Variants of an antibody Fv against a Faecalibaculum C_GCAxxG_C_C family protein

The starting design was an antibody Fv that sat across a helical surface and neighbouring loops of a C_GCAxxG_C_C family protein from Faecalibaculum. All structures and outcomes here were computed predictions, with no experimental check.

Target: MSLVEYGEKYYREGGYNCAESVLHAANEYYGLGLHEHDMRCMAGFGGGMFVGSVCGTLVGAQAALSAMIIEVKAHDQMEEIRPASQRLHRNFRNAYNAVECKDIKKDWHTKELKCWKTVEQACRVLEQTVNELELPQAA

Starting design: VH: EVQLVQSGAEVKKPGESLKISCKGSGYSGTLLYIGWVRQMPGKGLEWMGIIYFKDSRARYSPSFQGQVTISADKSITTAYLQWSSLKASDTAMYYCARRTLALTLDYWGQGTLVTVSS VL: DIVMTQTPLSSPVTLGQPASISCRSSQSLAYGDGIADLSWLQQRPGQPPRLLIYDNSNRASGVPDRFSGSGAGTDFTLKISRVEAEDVGVYYCMQYLQRPYTFGGGTKVEIK

Co-folded model of the target and the binder:
Amino acid sequence: MSLVEYGEKYYREGGYNCAESVLHAANEYYGLGLHEHDMRCMAGFGGGMFVGSVCGTLVGAQAALSAMIIEVKAHDQMEEIRPASQRLHRNFRNAYNAVECKDIKKDWHTKELKCWKTVEQACRVLEQTVNELELPQAA
Amino acid sequence: EVQLVQSGAEVKKPGESLKISCKGSGYSGTLLYIGWVRQMPGKGLEWMGIIYFKDSRARYSPSFQGQVTISADKSITTAYLQWSSLKASDTAMYYCARRTLALTLDYWGQGTLVTVSS
Amino acid sequence: DIVMTQTPLSSPVTLGQPASISCRSSQSLAYGDGIADLSWLQQRPGQPPRLLIYDNSNRASGVPDRFSGSGAGTDFTLKISRVEAEDVGVYYCMQYLQRPYTFGGGTKVEIK
Repeated sequence: MSLVEYGEKYYREGGYNCAESVLHAANEYYGLGLHEHDMRCMAGFGGGMFVGSVCGTLVGAQAALSAMIIEVKAHDQMEEIRPASQRLHRNFRNAYNAVECKDIKKDWHTKELKCWKTVEQACRVLEQTVNELELPQAA
Repeated sequence: EVQLVQSGAEVKKPGESLKISCKGSGYSGTLLYIGWVRQMPGKGLEWMGIIYFKDSRARYSPSFQGQVTISADKSITTAYLQWSSLKASDTAMYYCARRTLALTLDYWGQGTLVTVSS
Repeated sequence: DIVMTQTPLSSPVTLGQPASISCRSSQSLAYGDGIADLSWLQQRPGQPPRLLIYDNSNRASGVPDRFSGSGAGTDFTLKISRVEAEDVGVYYCMQYLQRPYTFGGGTKVEIK
């Protein structure tokens, strides 16, 4: 299954929110080794933290990227996590022309699909970023 | 401080094999990428390829695919550039450089001059 | 492959005067907001290349603020606000948007 197909599994079939769906999809696709309990920390990032703030899909993608890069803590690996995170953010902005949920919903949310198109595109943005960085794929 | 120290200059004849090295020190973390760059006499820079130490996976410029082998020894933090059969046209300065996740080459070795003449 | 074209080939400059070096890519390197996968390198005589600027406009650690990068899309510029004797050398642009990574042909800066 592709990353986008896992995203559809979790969002449309599984009923997970946008942040949860991106992290769960990445966890399964890339073999991140996160347990169900670990990923529950994403729950509060849906709906831009329920106030239309930073898009939950960006948060989920960032969490996945951090899990790929960080061994212990960010300050040990700033030469890696900082530029990787900046690239993810740039690719996200290029895809959506925004980073906040309230602004993204204007063009990407529909009554029928809810935020599915946002989740789909965020999975593509995460995969693009991982490929550009040439990070090790799932072993 | 990050340092890349390359092996010494080489004088070889056409048809001989050669393996030059680039040893890294002074960095932290496990994500290490080393690229190789050629500079022919009086010419500019050419990206040859890159290796990721964690899995020893090398990627090559199409111009160098099949012409050289890039490899690594993780245990001594050393990257290698190798020819099975040198040509006179391989005469050049060869640099190694660290690639960051910013994708640019931020620390460079001192260079290894390879001279191939009959 | 992305072709990088530098101009001028040689830039003789009076000490203390500005220098300006252009680099043009055969396709866009931009990621929107003026950030591009482009770096500038300095190679002093007899020395290895040294990173000056990355992501078009970010100075590398230890690089004097007289060096600046700018541009967008396919057209990029390295400026040296006041050339010093230690700035003599060849300057290269490099793109890292896609493999193979490619360099410009170089611009020689020298004191006249």

Numbering is sequential along each chain and follows no antibody scheme. Binder residues are marked VH or VL, and unmarked residues belong to the target.

At the centre, in CDR-H3, VH L101 lay against I69, E80, L133 and L135, and VH L103 against R87 and L133. Salt bridges surrounded them: VH R98 paired with E79, VL D37 with R87 and R90, and VH R59, VH R99 and VL R99 with E134. Each trial was made from, and compared with, the best design so far, called the parent sequence.

Trial 1 combined VH T30→P in CDR-H1 with VL I35→V in CDR-L1. The threonine had hydrogen-bonded to E71, and the isoleucine had rested on R90. The variant ranked about level, so the parent sequence stayed. Proline lay against E71 and Q77 without the hydrogen bond, valine still reached R90, and VH R59 lost its salt bridge. New packing may have offset the losses, though neither mutation was tried alone.

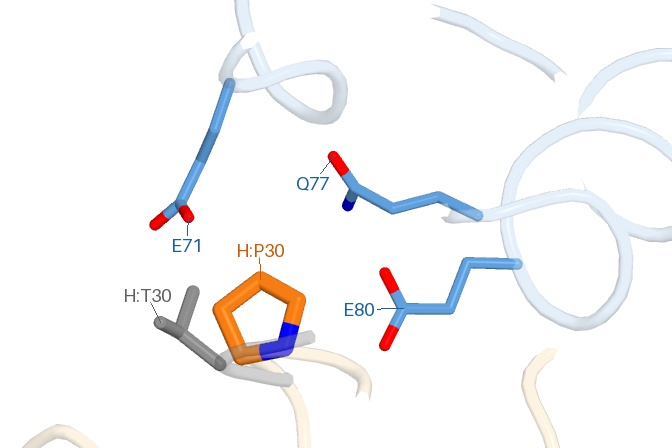
VH T30→P, with the old side chain in gray, the new one in orange, and target E71, Q77 and E80 in blue. Throughout, dashed lines are the polar contacts of just the one model drawn; the text follows the consensus of the predictions, so the two can differ.

Trial 2 made VL G32→A in CDR-L1, where glycine had only grazed N94. This was predicted to stabilize the complex and was carried forward. Alanine also made little contact, while elsewhere VL R99 gained a hydrogen bond to N131 and VH L101 lost touch with L135. The local contacts did not explain the gain, but alanine may have steadied the loop by restricting its backbone.

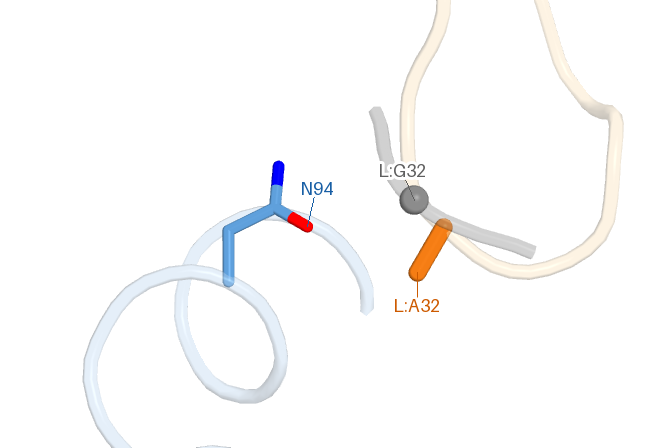
VL G32→A beside target N94.

Trial 3 tested VH G29→R, at a CDR-H1 position with no consistent target contact. The ranking hardly moved, and the mutation was not kept. Arginine only brushed D76 and Q77, probably too loosely for its charge to help.

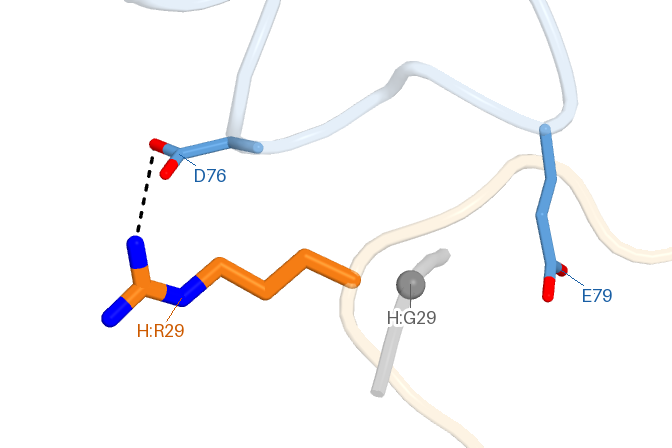
VH G29→R with target D76 and E79.

Trial 4 introduced VH R98→K, replacing the CDR-H3 arginine that paired with E79. It ranked far lower, and the complex could not be modelled with confidence. Since lysine kept the charge, arginine's reach or its broad hydrogen-bonding group may have mattered, either to E79 or to the shape of the loop.

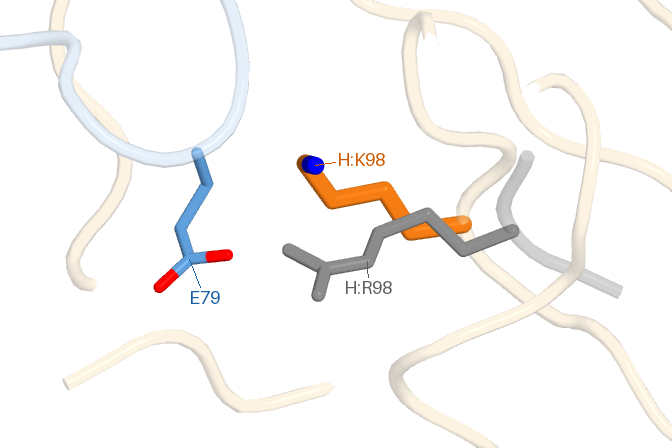
VH R98→K with target E79.

In trial 5, VL R99→I replaced a CDR-L3 arginine that hydrogen-bonded to N131 and formed a salt bridge with E134. The mutation was predicted to destabilize the complex. Isoleucine made only glancing contact with E134, and its short nonpolar side chain could supply neither interaction, which likely explained the drop.

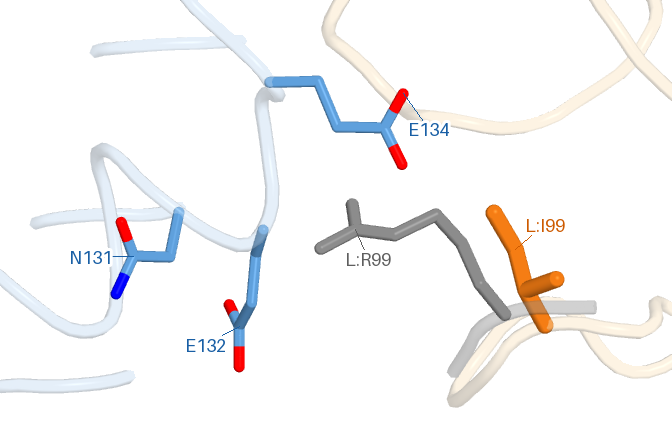
VL R99→I with target N131, E132 and E134.

Trial 6 made VH L103→Y, where leucine had nestled against R87 and L133. The variant ranked far below the parent sequence. No reliable placement emerged, so the cause was uncertain, but a larger, rigid ring may not have fitted the space.

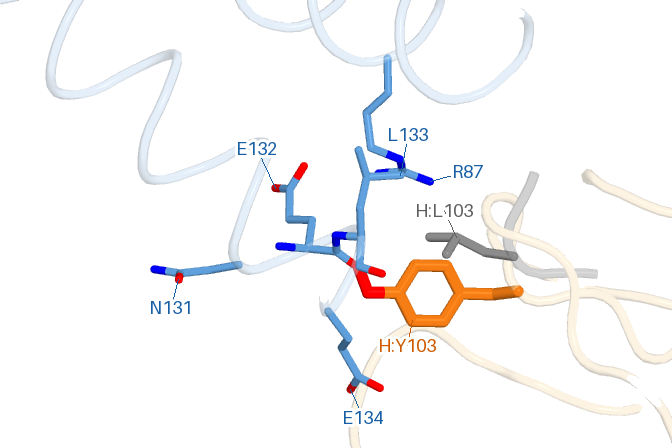
VH L103→Y with target R87, N131, E132, L133 and E134.

Trial 7 made VH L101→W nearby, where leucine was then touching E80 and L133. This ranked higher and became the parent sequence. Tryptophan spanned I69, E80, P83 and L135. Around it, VH L31 reached Q77, VH Y52 reached L135 and VH D55 reached P136, although the VH R98 salt bridge was absent from this model. The broad indole ring probably covered this largely nonpolar patch more fully.

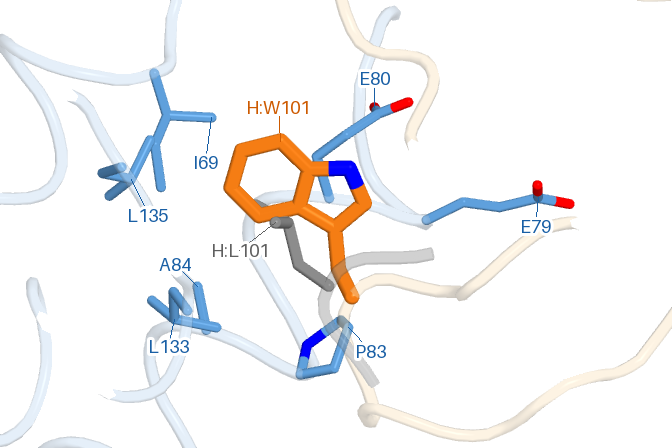
VH L101→W among target I69, E80, P83, L133 and L135.

Trial 8 tested VL D37→R in CDR-L1, where aspartate had paired with R87 and R90. It was predicted to destabilize the complex severely, and gave no dependable binding geometry. Reversing the charge most likely turned attraction to those arginines into repulsion.

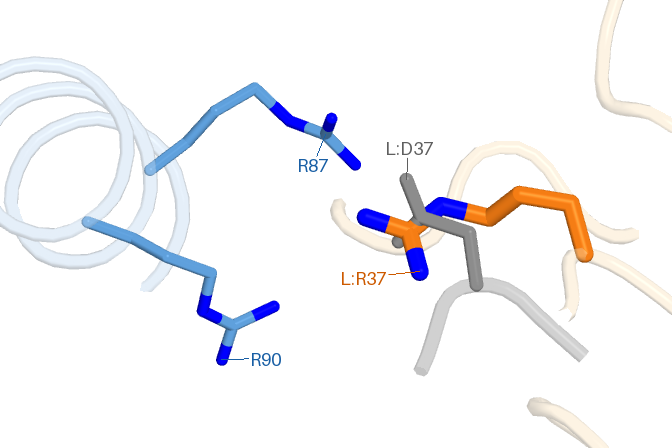
VL D37→R with target R87 and R90.

Trial 9 made VL D33→E in the same loop, lengthening an aspartate that lay against R90. It ranked lower. Glutamate gave up that contact and merely skimmed R93, while VH L31 lost Q77. The extra methylene may have carried the acid away from a position that suited it.

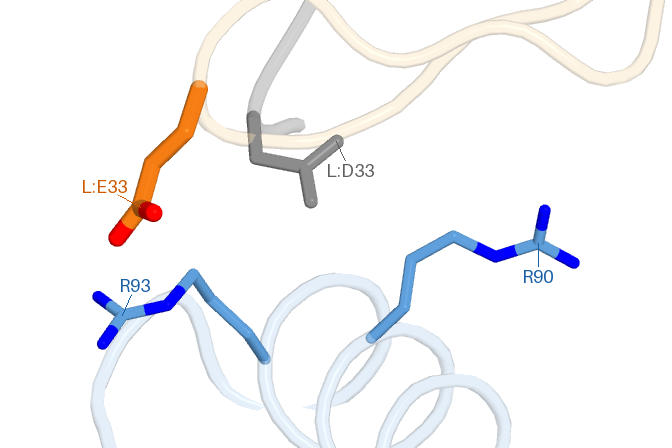
VL D33→E with target R90 and R93.

Trial 10 paired VH L31→I with VH W101→L. The leucine had touched Q77 and E80, and the tryptophan I69, E80, P83 and L135. Together they were predicted to destabilize the complex. VH I31 met I69 and E80, and VH L101 returned to E80 and L133. Hydrogen bonds appeared elsewhere, but the CDR-H2 packing gained in trial 7 disappeared. That trial suggested that losing tryptophan contributed, while isoleucine's share remained unclear.

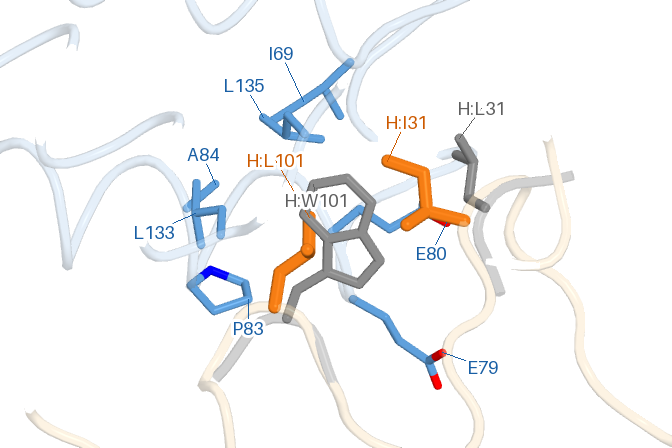
VH W101→L and VH L31→I with target I69, E80, P83, L133 and L135.

Trial 11 tried VH W101→Y, putting a different aromatic where tryptophan covered I69, E80, P83 and L135. The result ranked far lower, with no trustworthy arrangement of the chains. Size alone seemed an unlikely cause, because the smaller leucine had supported a defined interface. Tyrosine's shape or its polar hydroxyl may have suited the patch poorly.

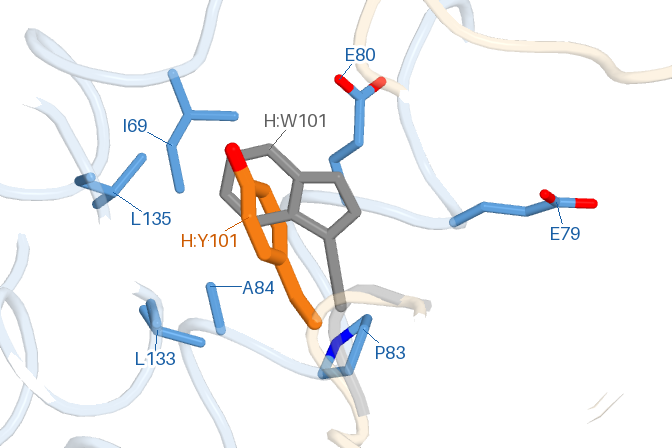
VH W101→Y among target I69, E80, P83, L133 and L135.

Trial 12 made VL R99→K, where arginine at that point lay against E134 and formed a salt bridge with it. Lysine was predicted to stabilize the complex and was kept. It stayed against E134 and hydrogen-bonded to the N131 backbone, though this model showed no salt bridge. Taken with the isoleucine result, this suggested a preference for a flexible, positive hydrogen-bond donor, with lysine's smaller tip perhaps fitting more easily.

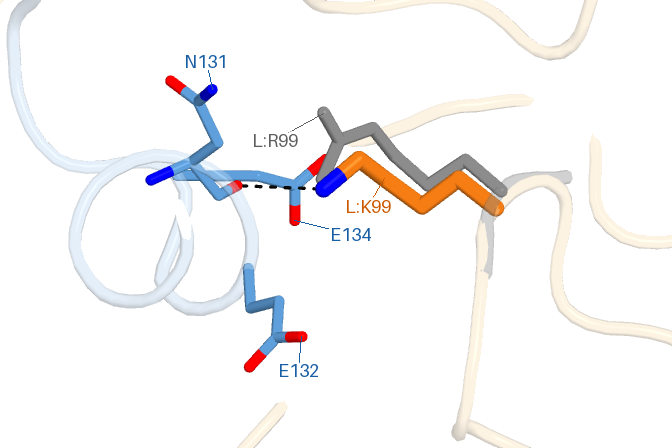
VL R99→K with target N131, E132 and E134.

Trial 13 combined VH I50→V in CDR-H2 with VL L97→R in CDR-L3. The old residues had only grazed E134 and E132, respectively. The pair ranked higher, and both were carried forward. Valine remained marginal, and arginine lightly touched N94, Q128 and E132. Elsewhere, the VL A32 backbone gained a hydrogen bond to N94, and VL K99 formed a salt bridge with E134. Those interactions, or positive charge near E132, may have helped, but neither mutation could be credited alone.

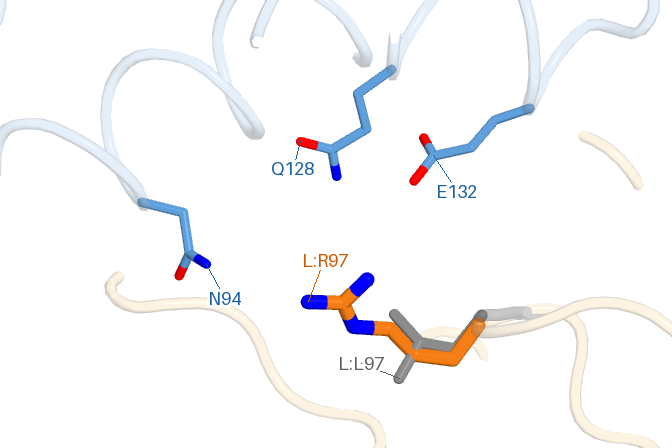
VL L97→R with target N94, Q128 and E132.

Trial 14 combined VH R59→F in CDR-H2 with VH W101→Y. The arginine had rested on E134 and hydrogen-bonded to the L135 backbone, while tryptophan covered I69, E80, P83 and L135. This variant ranked far lower and was dropped. Phenylalanine stayed against E134 without the hydrogen bond, and tyrosine touched the same residues as tryptophan. VH L31 lost Q77, and VL D37 lost its salt bridge to R90. Trial 11 made tyrosine a plausible contributor, although its contacts here did not show why, and the lost hydrogen bond may have added to the cost.

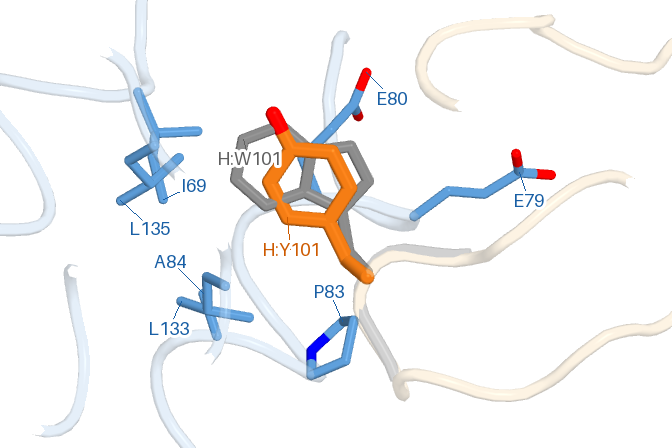
VH W101→Y with target I69, E80, P83, L133 and L135.

The best design was that of trial 13, carrying VH I50→V, VH L101→W, VL G32→A, VL L97→R and VL R99→K. It ranked far higher than the start, and its interface was predicted with confidence.

Best design: VH: EVQLVQSGAEVKKPGESLKISCKGSGYSGTLLYIGWVRQMPGKGLEWMGVIYFKDSRARYSPSFQGQVTISADKSITTAYLQWSSLKASDTAMYYCARRTWALTLDYWGQGTLVTVSS VL: DIVMTQTPLSSPVTLGQPASISCRSSQSLAYADGIADLSWLQQRPGQPPRLLIYDNSNRASGVPDRFSGSGAGTDFTLKISRVEAEDVGVYYCMQYRQKPYTFGGGTKVEIK

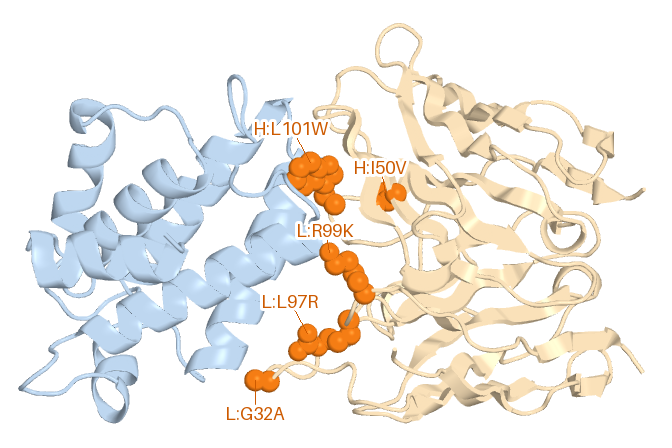
The whole final complex, with the target in pale blue, the binder in pale orange and side chains that differ from the start as orange spheres.

Overall, the predictions favored a closely fitted nonpolar centre bordered by complementary charges. The centre did best with tryptophan at VH 101, over I69, E80, P83 and L135, and leucine at VH 103, against R87 and L133. Around it they favored arginine at VH 98 facing E79, aspartate at VL 37 facing R87 and R90, aspartate over glutamate at VL 33, and alanine over glycine at VL 32. The target stretch from N131 to P136 was best served by lysine at VL 99, alongside VH Y33, VH Y52, VH R59 and VH R99, none of which was varied alone. Valine at VH 50 and arginine at VL 97 were supported only as a pair. The predictions argued against tyrosine at VH 101 or VH 103, lysine at VH 98, a positive charge at VL 37 and a short nonpolar side chain at VL 99.